User: Which surface of this YD repeat-containing protein from Selenomonas ruminantium does the 85-residue minibinder cover?

Target: MKEINPDGLITTHTYDEQNQCIHTQDNLGGEVCYNYTKEGWLKEKKTKQSEGKWQVEACEYDYQGRVLRKTVNGQETRYWYKDDSPVPCAMRTPCGDEFRYEYDETILS

Starting binder: QETREFTITFLVNNKKKKAKKKKSKKKKSKKKKVKLTLYVTYDKKKGIYIAEAPGYPLKIVKDSKQDLYNAIFEIIEEESPKILN

Predicted complex (target, then binder):
Amino acid sequence: MKEINPDGLITTHTYDEQNQCIHTQDNLGGEVCYNYTKEGWLKEKKTKQSEGKWQVEACEYDYQGRVLRKTVNGQETRYWYKDDSPVPCAMRTPCGDEFRYEYDETILS
Amino acid sequence: QETREFTITFLVNNKKKKAKKKKSKKKKSKKKKVKLTLYVTYDKKKGIYIAEAPGYPLKIVKDSKQDLYNAIFEIIEEESPKILN
């Protein structure tokens, strides 16, 4: 579908049968392609950088839908989770740096 | 209203470069501990969660605890590499 923004940008969106956006294109040459897992989680996003050049972002998920790995143009970030926490307890960047996170809540009132 | 202190402790290992093998001296990983403290308030009247960091112009407002924690981690992920510099 075609959208005209106040700044004159014209953006066109295409959707799959589950009403998920699979393609976006604008009148300035911008283009994004999306695809999804069976569960509806974003599996891959391709963003046009220039003619013939694309930034590819991909995600892998566990059975609960938490992101285990995110790859941007071959650069992988990994995430680890503890129990059913929706946020990672550890992360490893593409350059190999590792971060661990401990979350503590204290009631103050 | 109910306010909670949410403390996130970062345990940062040094970059893992493959040490050229074979030195009896084990290269130590340096660990840095950084604490990020957020104050999370649940406003029962409005049904919202509010997270703020002291001395930082950051305010996160979400309708659920799940959405709040997701937003907090996006910030943590963005800020984690900066700690190594």

Reply: It covers an exposed strand edge and the neighbouring face. The binder's first strand pairs with target E98 to L108 through backbone hydrogen bonds, while its second helix lies over target Y79, P88, M91, F99 and Y101. All structures and binding changes here are model predictions, not observations. Each variant is compared with the parent, the best design so far.

User: What happens with Y69→N, I76→R, E77→N and L84→F in the binder's second helix?

Reply: Computed binding drops sharply. In the parent, these positions respectively meet target E105, Y101, the K70/Y79/M91 cluster, and D97 and F99. The variant has no reliable pose, so the responsible edit is unclear.

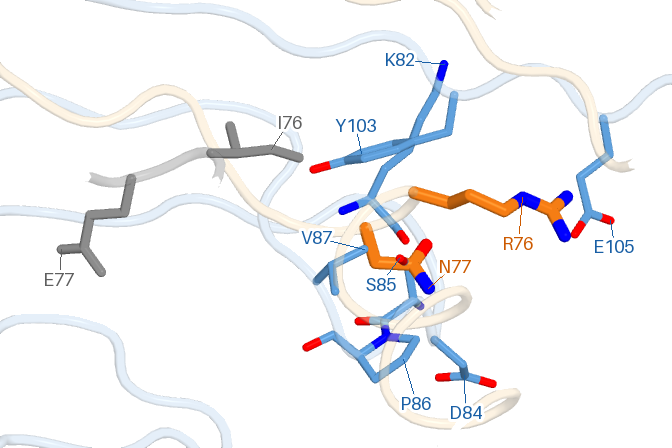
I76→R and E77→N, overlaid on the parent's pose near target P86, V87 and Y103, with old side chains gray, new ones orange and target residues blue. Here and below, any dashes link polar atoms that lie close in one sampled model; some don't hold up in repeat predictions, and the text doesn't count them.

User: And L11→I in the first strand?

Reply: It ranks about level, so the parent stays. Isoleucine keeps the backbone bond and packing with target R100 and also touches E102, without evident benefit.

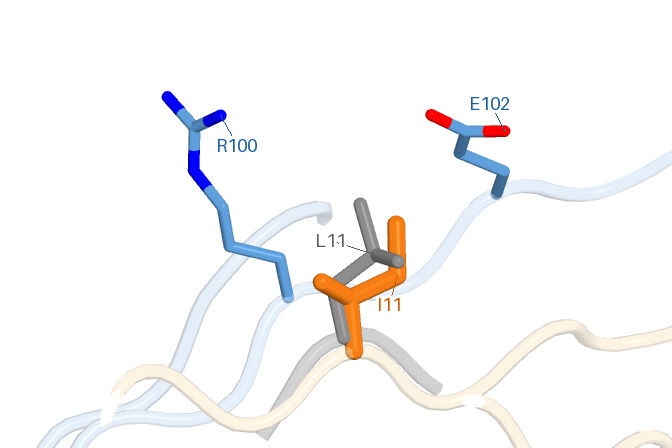
L11→I with target R100 and E102.

User: What about F6→V, F10→Y, F73→L and L84→M?

Reply: The modelled interaction gets weaker. The parent's three phenylalanines pack against target aromatics, including Y101 and Y103. Removing two rings may cost packing, but the new pose is too uncertain to tell.

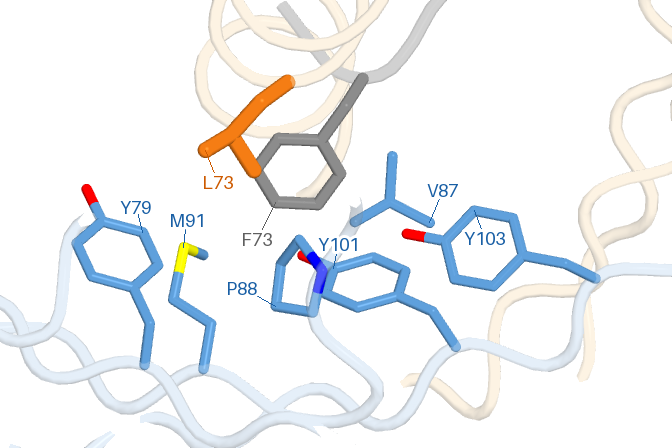
F73→L among target Y79, P88, M91 and Y101.

User: How does F10→Y fare with K15→Y?

Reply: Computed binding hardly moves. Tyrosine rests on target Y101 as phenylalanine does. Position 15, in the first helix, only grazes the target, at D97 before and G96 after.

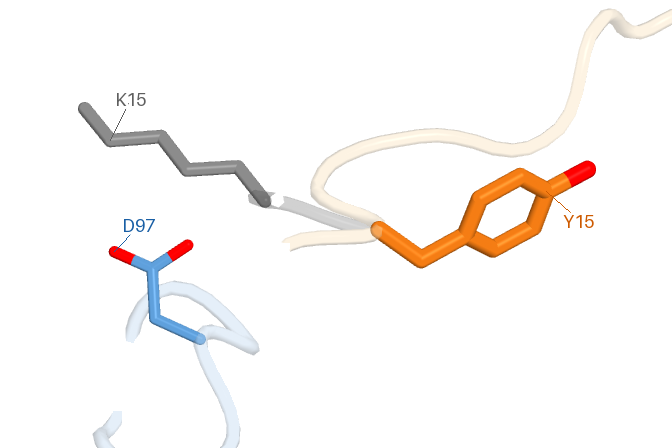
K15→Y near target D97.

User: And V12→F?

Reply: The ranking is essentially unchanged. Valine packs against target F99, whereas phenylalanine finds no consistent partner. The contacts don't explain why that loss is tolerated.

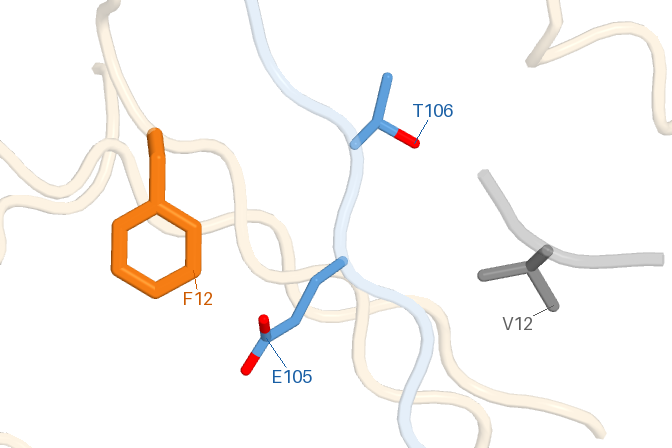
V12→F with target E105 and T106, the parent overlaid on the new pose.

User: What do R4→D, E5→R, Y69→K and F73→Y do?

Reply: They are predicted to destabilize the complex greatly, and no pose is trustworthy. Aspartate would replace a salt bridge to target E105 with like charges, and tyrosine adds a hydroxyl where F73 meets target Y79, P88 and Y101. Either could contribute.

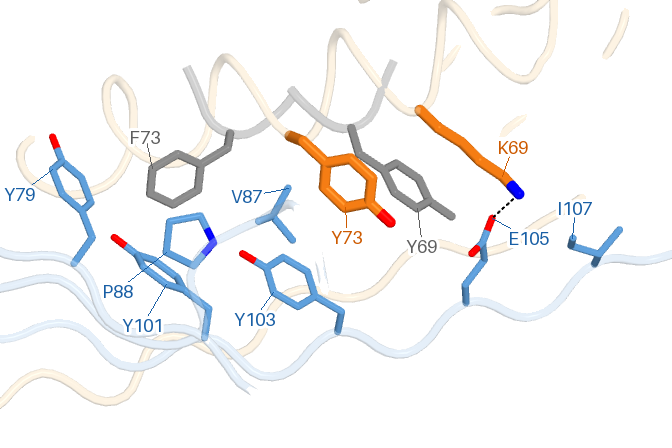
F73→Y and Y69→K near target Y79, P88, Y101 and E105.

User: Next, T7→I, Q66→S, F73→R and S80→A?

Reply: This variant ranks far lower, with its placement unresolved. Arginine would bring charge into the largely nonpolar site of F73, and alanine cannot make the hydrogen bond from S80 to target Y101. Neither edit is isolated here.

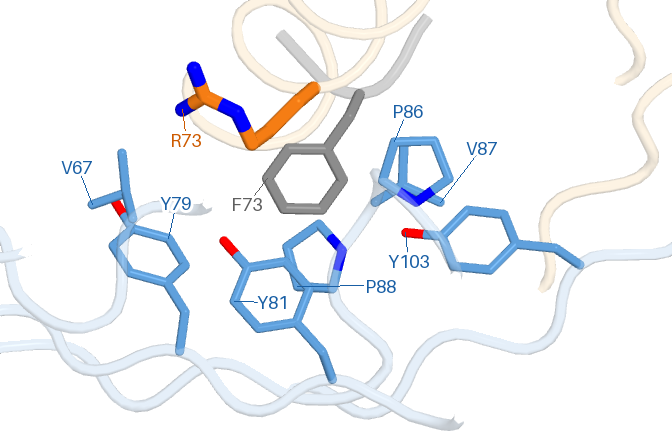
F73→R near target Y79, V87 and P88.

User: What about F6→M alone?

Reply: Computed binding holds steady. The ring's packing on target Y103 and E105 gives way to glancing contacts, suggesting that it contributes little.

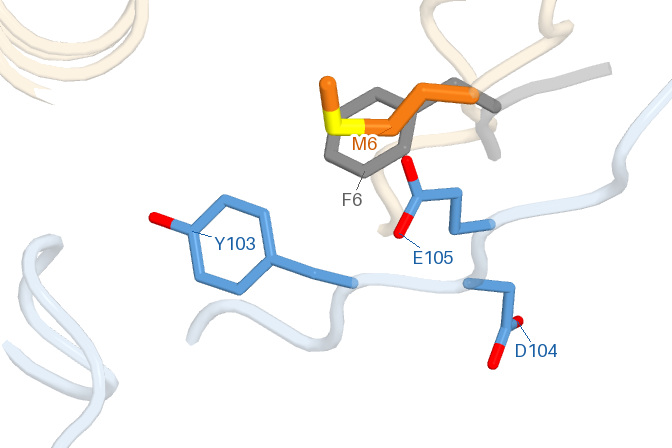
F6→M beside target Y103, D104 and E105.

User: And F10→I?

Reply: It is predicted to stabilize the complex and becomes the parent. Both side chains pack on target Y101, so the contacts don't explain the gain. Isoleucine's branched shape suits strands and may fit here better than phenylalanine or tyrosine.

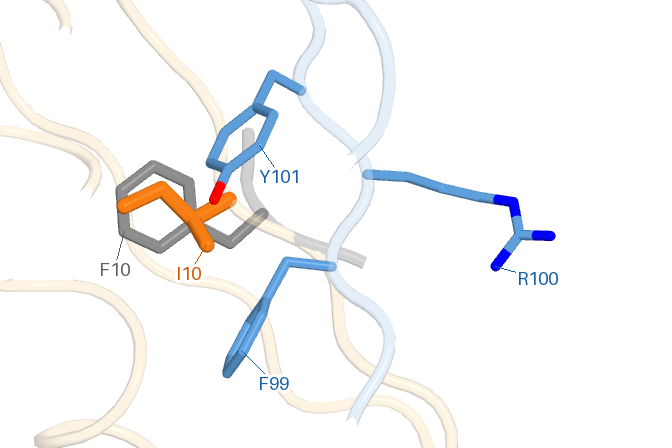
F10→I with target F99, R100 and Y101.

User: What does F73→Y do by itself?

Reply: The modelled interaction gets much weaker. In this parent, F73 packs against target Y79, P88, M91 and Y101, but tyrosine keeps only P88 and Y101. The site probably accommodates the extra hydroxyl poorly.

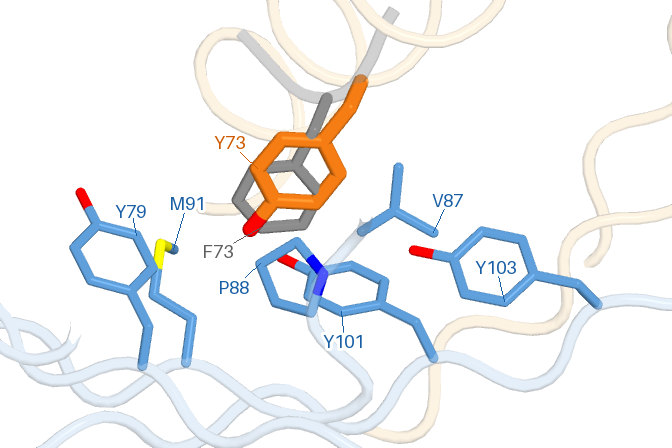
F73→Y among target Y79, P88, M91 and Y101.

User: How about L11→Y with N13→T?

Reply: The variant ranks alongside the parent, which stays. Tyrosine adds a hydrogen bond to target E102, and threonine bonds to the backbone of target E98, which N13 only brushes in this parent. Extra hydrogen bonds need not help, perhaps because water already satisfies these groups.

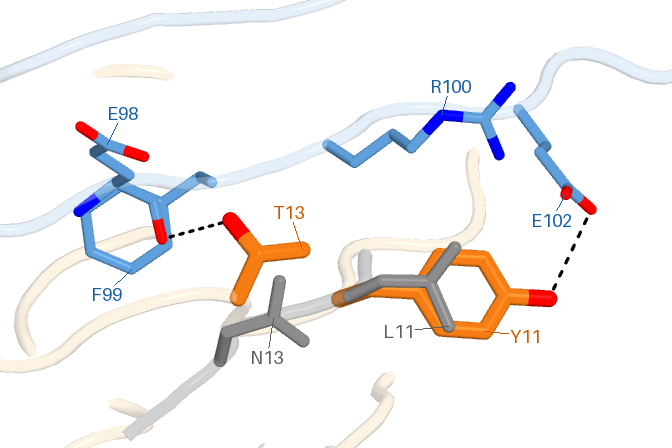
L11→Y and N13→T along target E98 to E102.

User: And L11→Y with T3→I?

Reply: Computed binding stays about the same. Tyrosine again bonds to target E102, and isoleucine adds packing on target L108 while keeping its backbone bond. Binder R4 and F6 lose packing on target I107 and Y103, possibly offsetting the additions.

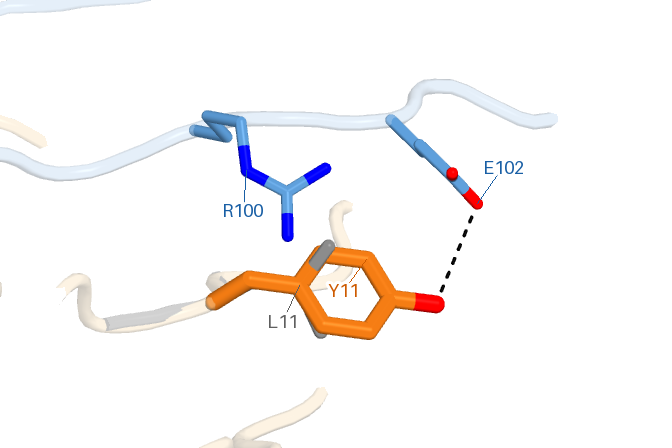
L11→Y beside target R100 and E102.

User: What happens with E2→R and F73→Y?

Reply: Computed binding falls steeply. Position 2 loosens its contact with target I107, position 73 trades its whole cluster for target V87, and binder E77 loses its salt bridge to target K70. Given its result alone, F73→Y is the likely cause.

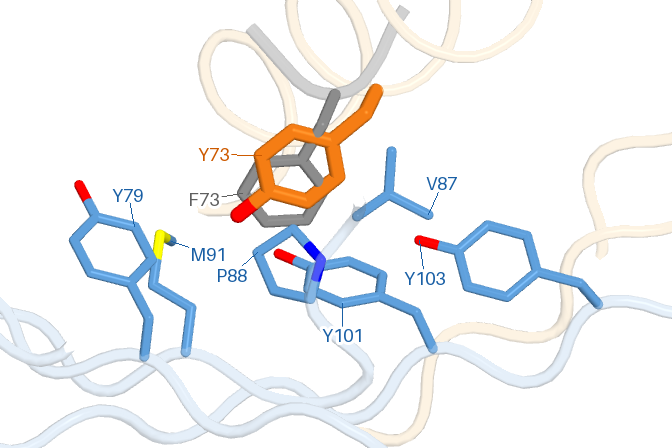
F73→Y with target Y79, V87, P88 and Y101.

User: And E77→Q?

Reply: The modelled interaction is about as strong. Glutamine gives up the salt bridge to target K70 but still hydrogen-bonds to Y79 and packs on Y79 and M91. The charge therefore seems dispensable.

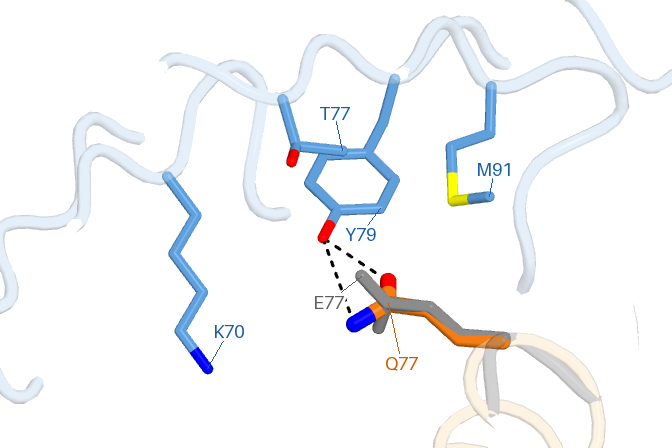
E77→Q with target K70, Y79 and M91.

User: What about Q1→N, E5→K, L11→Y and K16→R?

Reply: Computed binding goes up, and all four edits pass into the parent. R16 forms a salt bridge with target D97, where K16 has no stable contact in the preceding parent. Y11 bonds to target E102, K5 retains the contacts with target T106 and L108, and position 1 stays free. Added positive charge plausibly suits this acidic strand, but no single edit can be credited.

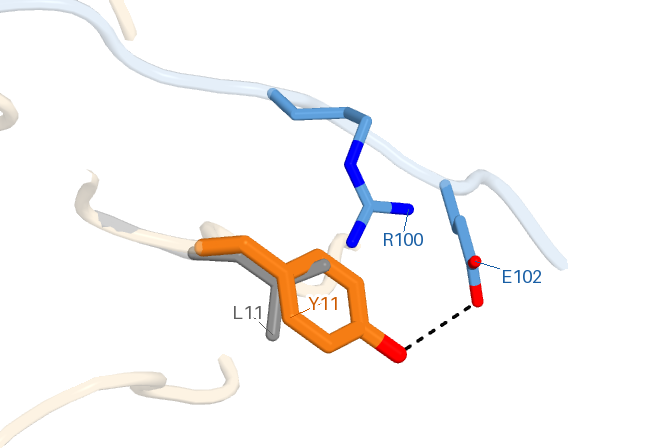
L11→Y with target R100 and E102.

User: And R4→K with P81→R?

Reply: This variant ranks higher and becomes the parent. Lysine preserves the salt bridge to target E105 and packing on I107. Position 81 only skims the target before and after, but binder Q66 gains packing on target G65 and R66 and a hydrogen bond to the P86 backbone. Replacing proline may let the second helix settle, though the edits aren't separated.

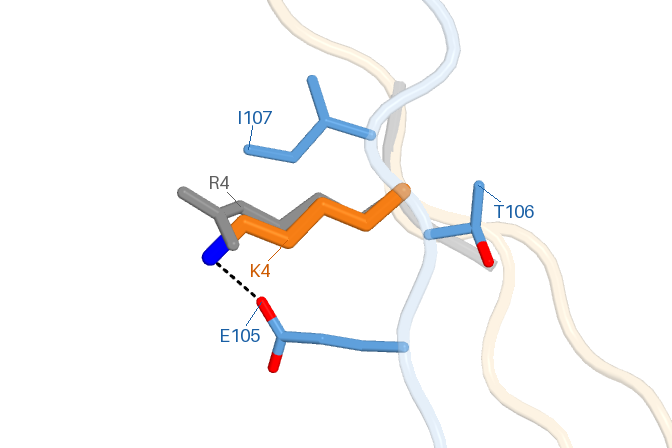
R4→K near target E105, T106 and I107, the parent overlaid on the new pose.

User: What does N70→R do in that helix?

Reply: It is predicted to destabilize the complex. Asparagine hydrogen-bonds to the backbone of target G65, while arginine holds no lasting contact, and binder Q66 loses its new contacts too. A long, positive side chain may fit poorly near target R66.

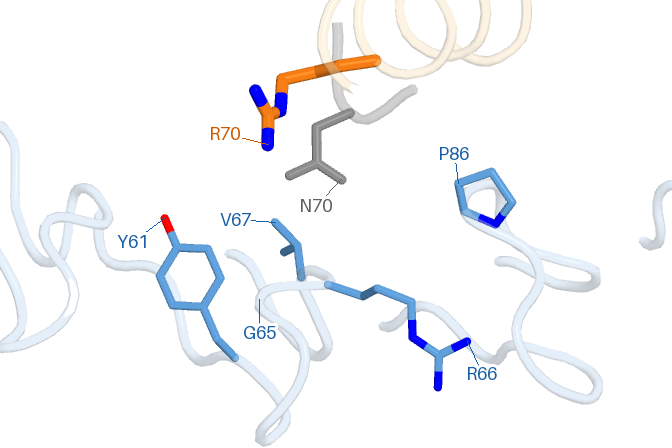
N70→R near target G65, R66 and P86.

User: How about T7→V with K31→I?

Reply: Computed binding is little changed, so the parent stays. Valine keeps the backbone bond to target D104. Isoleucine removes a positive loop charge near target R100, with no apparent reward.

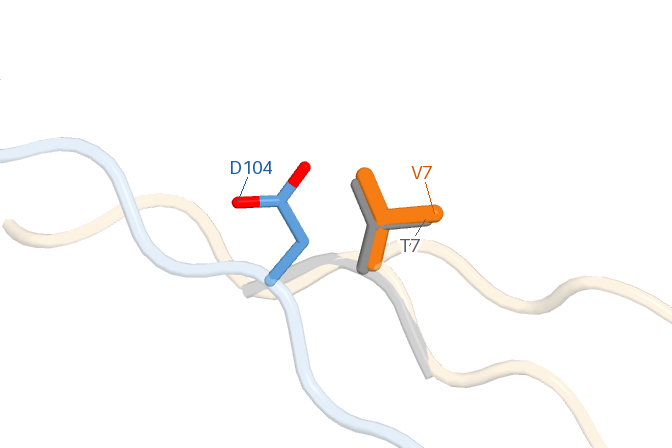
T7→V beside target D104.

User: Which design is best overall, and what does this target want?

Reply: The best carries Q1→N, R4→K, E5→K, F10→I, L11→Y, K16→R and P81→R. It ranks far above the start, with a confidently predicted interface.

Final binder: NETKKFTITIYVNNKRKKAKKKKSKKKKSKKKKVKLTLYVTYDKKKGIYIAEAPGYPLKIVKDSKQDLYNAIFEIIEEESRKILN

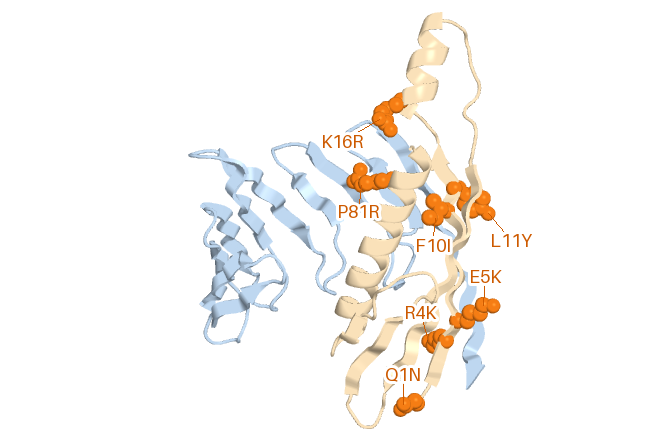
The final complex, with the target pale blue, the binder pale orange and changed side chains as orange spheres.

The predictions favor a binder strand paired along target E98 to L108, with isoleucine at binder position 10 against target Y101. Side chains at binder positions 6, 7, 11 and 12 are more forgiving. Positive residues at 4 and 16 complement target E105 and D97, although their individual contributions are unresolved.

On the second helix, the predictions favor F73 against target Y79, P88, M91 and Y101, asparagine at 70 to reach the target's G65 backbone, and glutamate or glutamine at 77 to bond with target Y79. Binder I76, S80 and L84 complete the cover over target F99 and Y101, but are never edited alone. The clearest things to avoid are tyrosine at binder position 73 and arginine at 70, and every variant that replaces F73 ranks lower.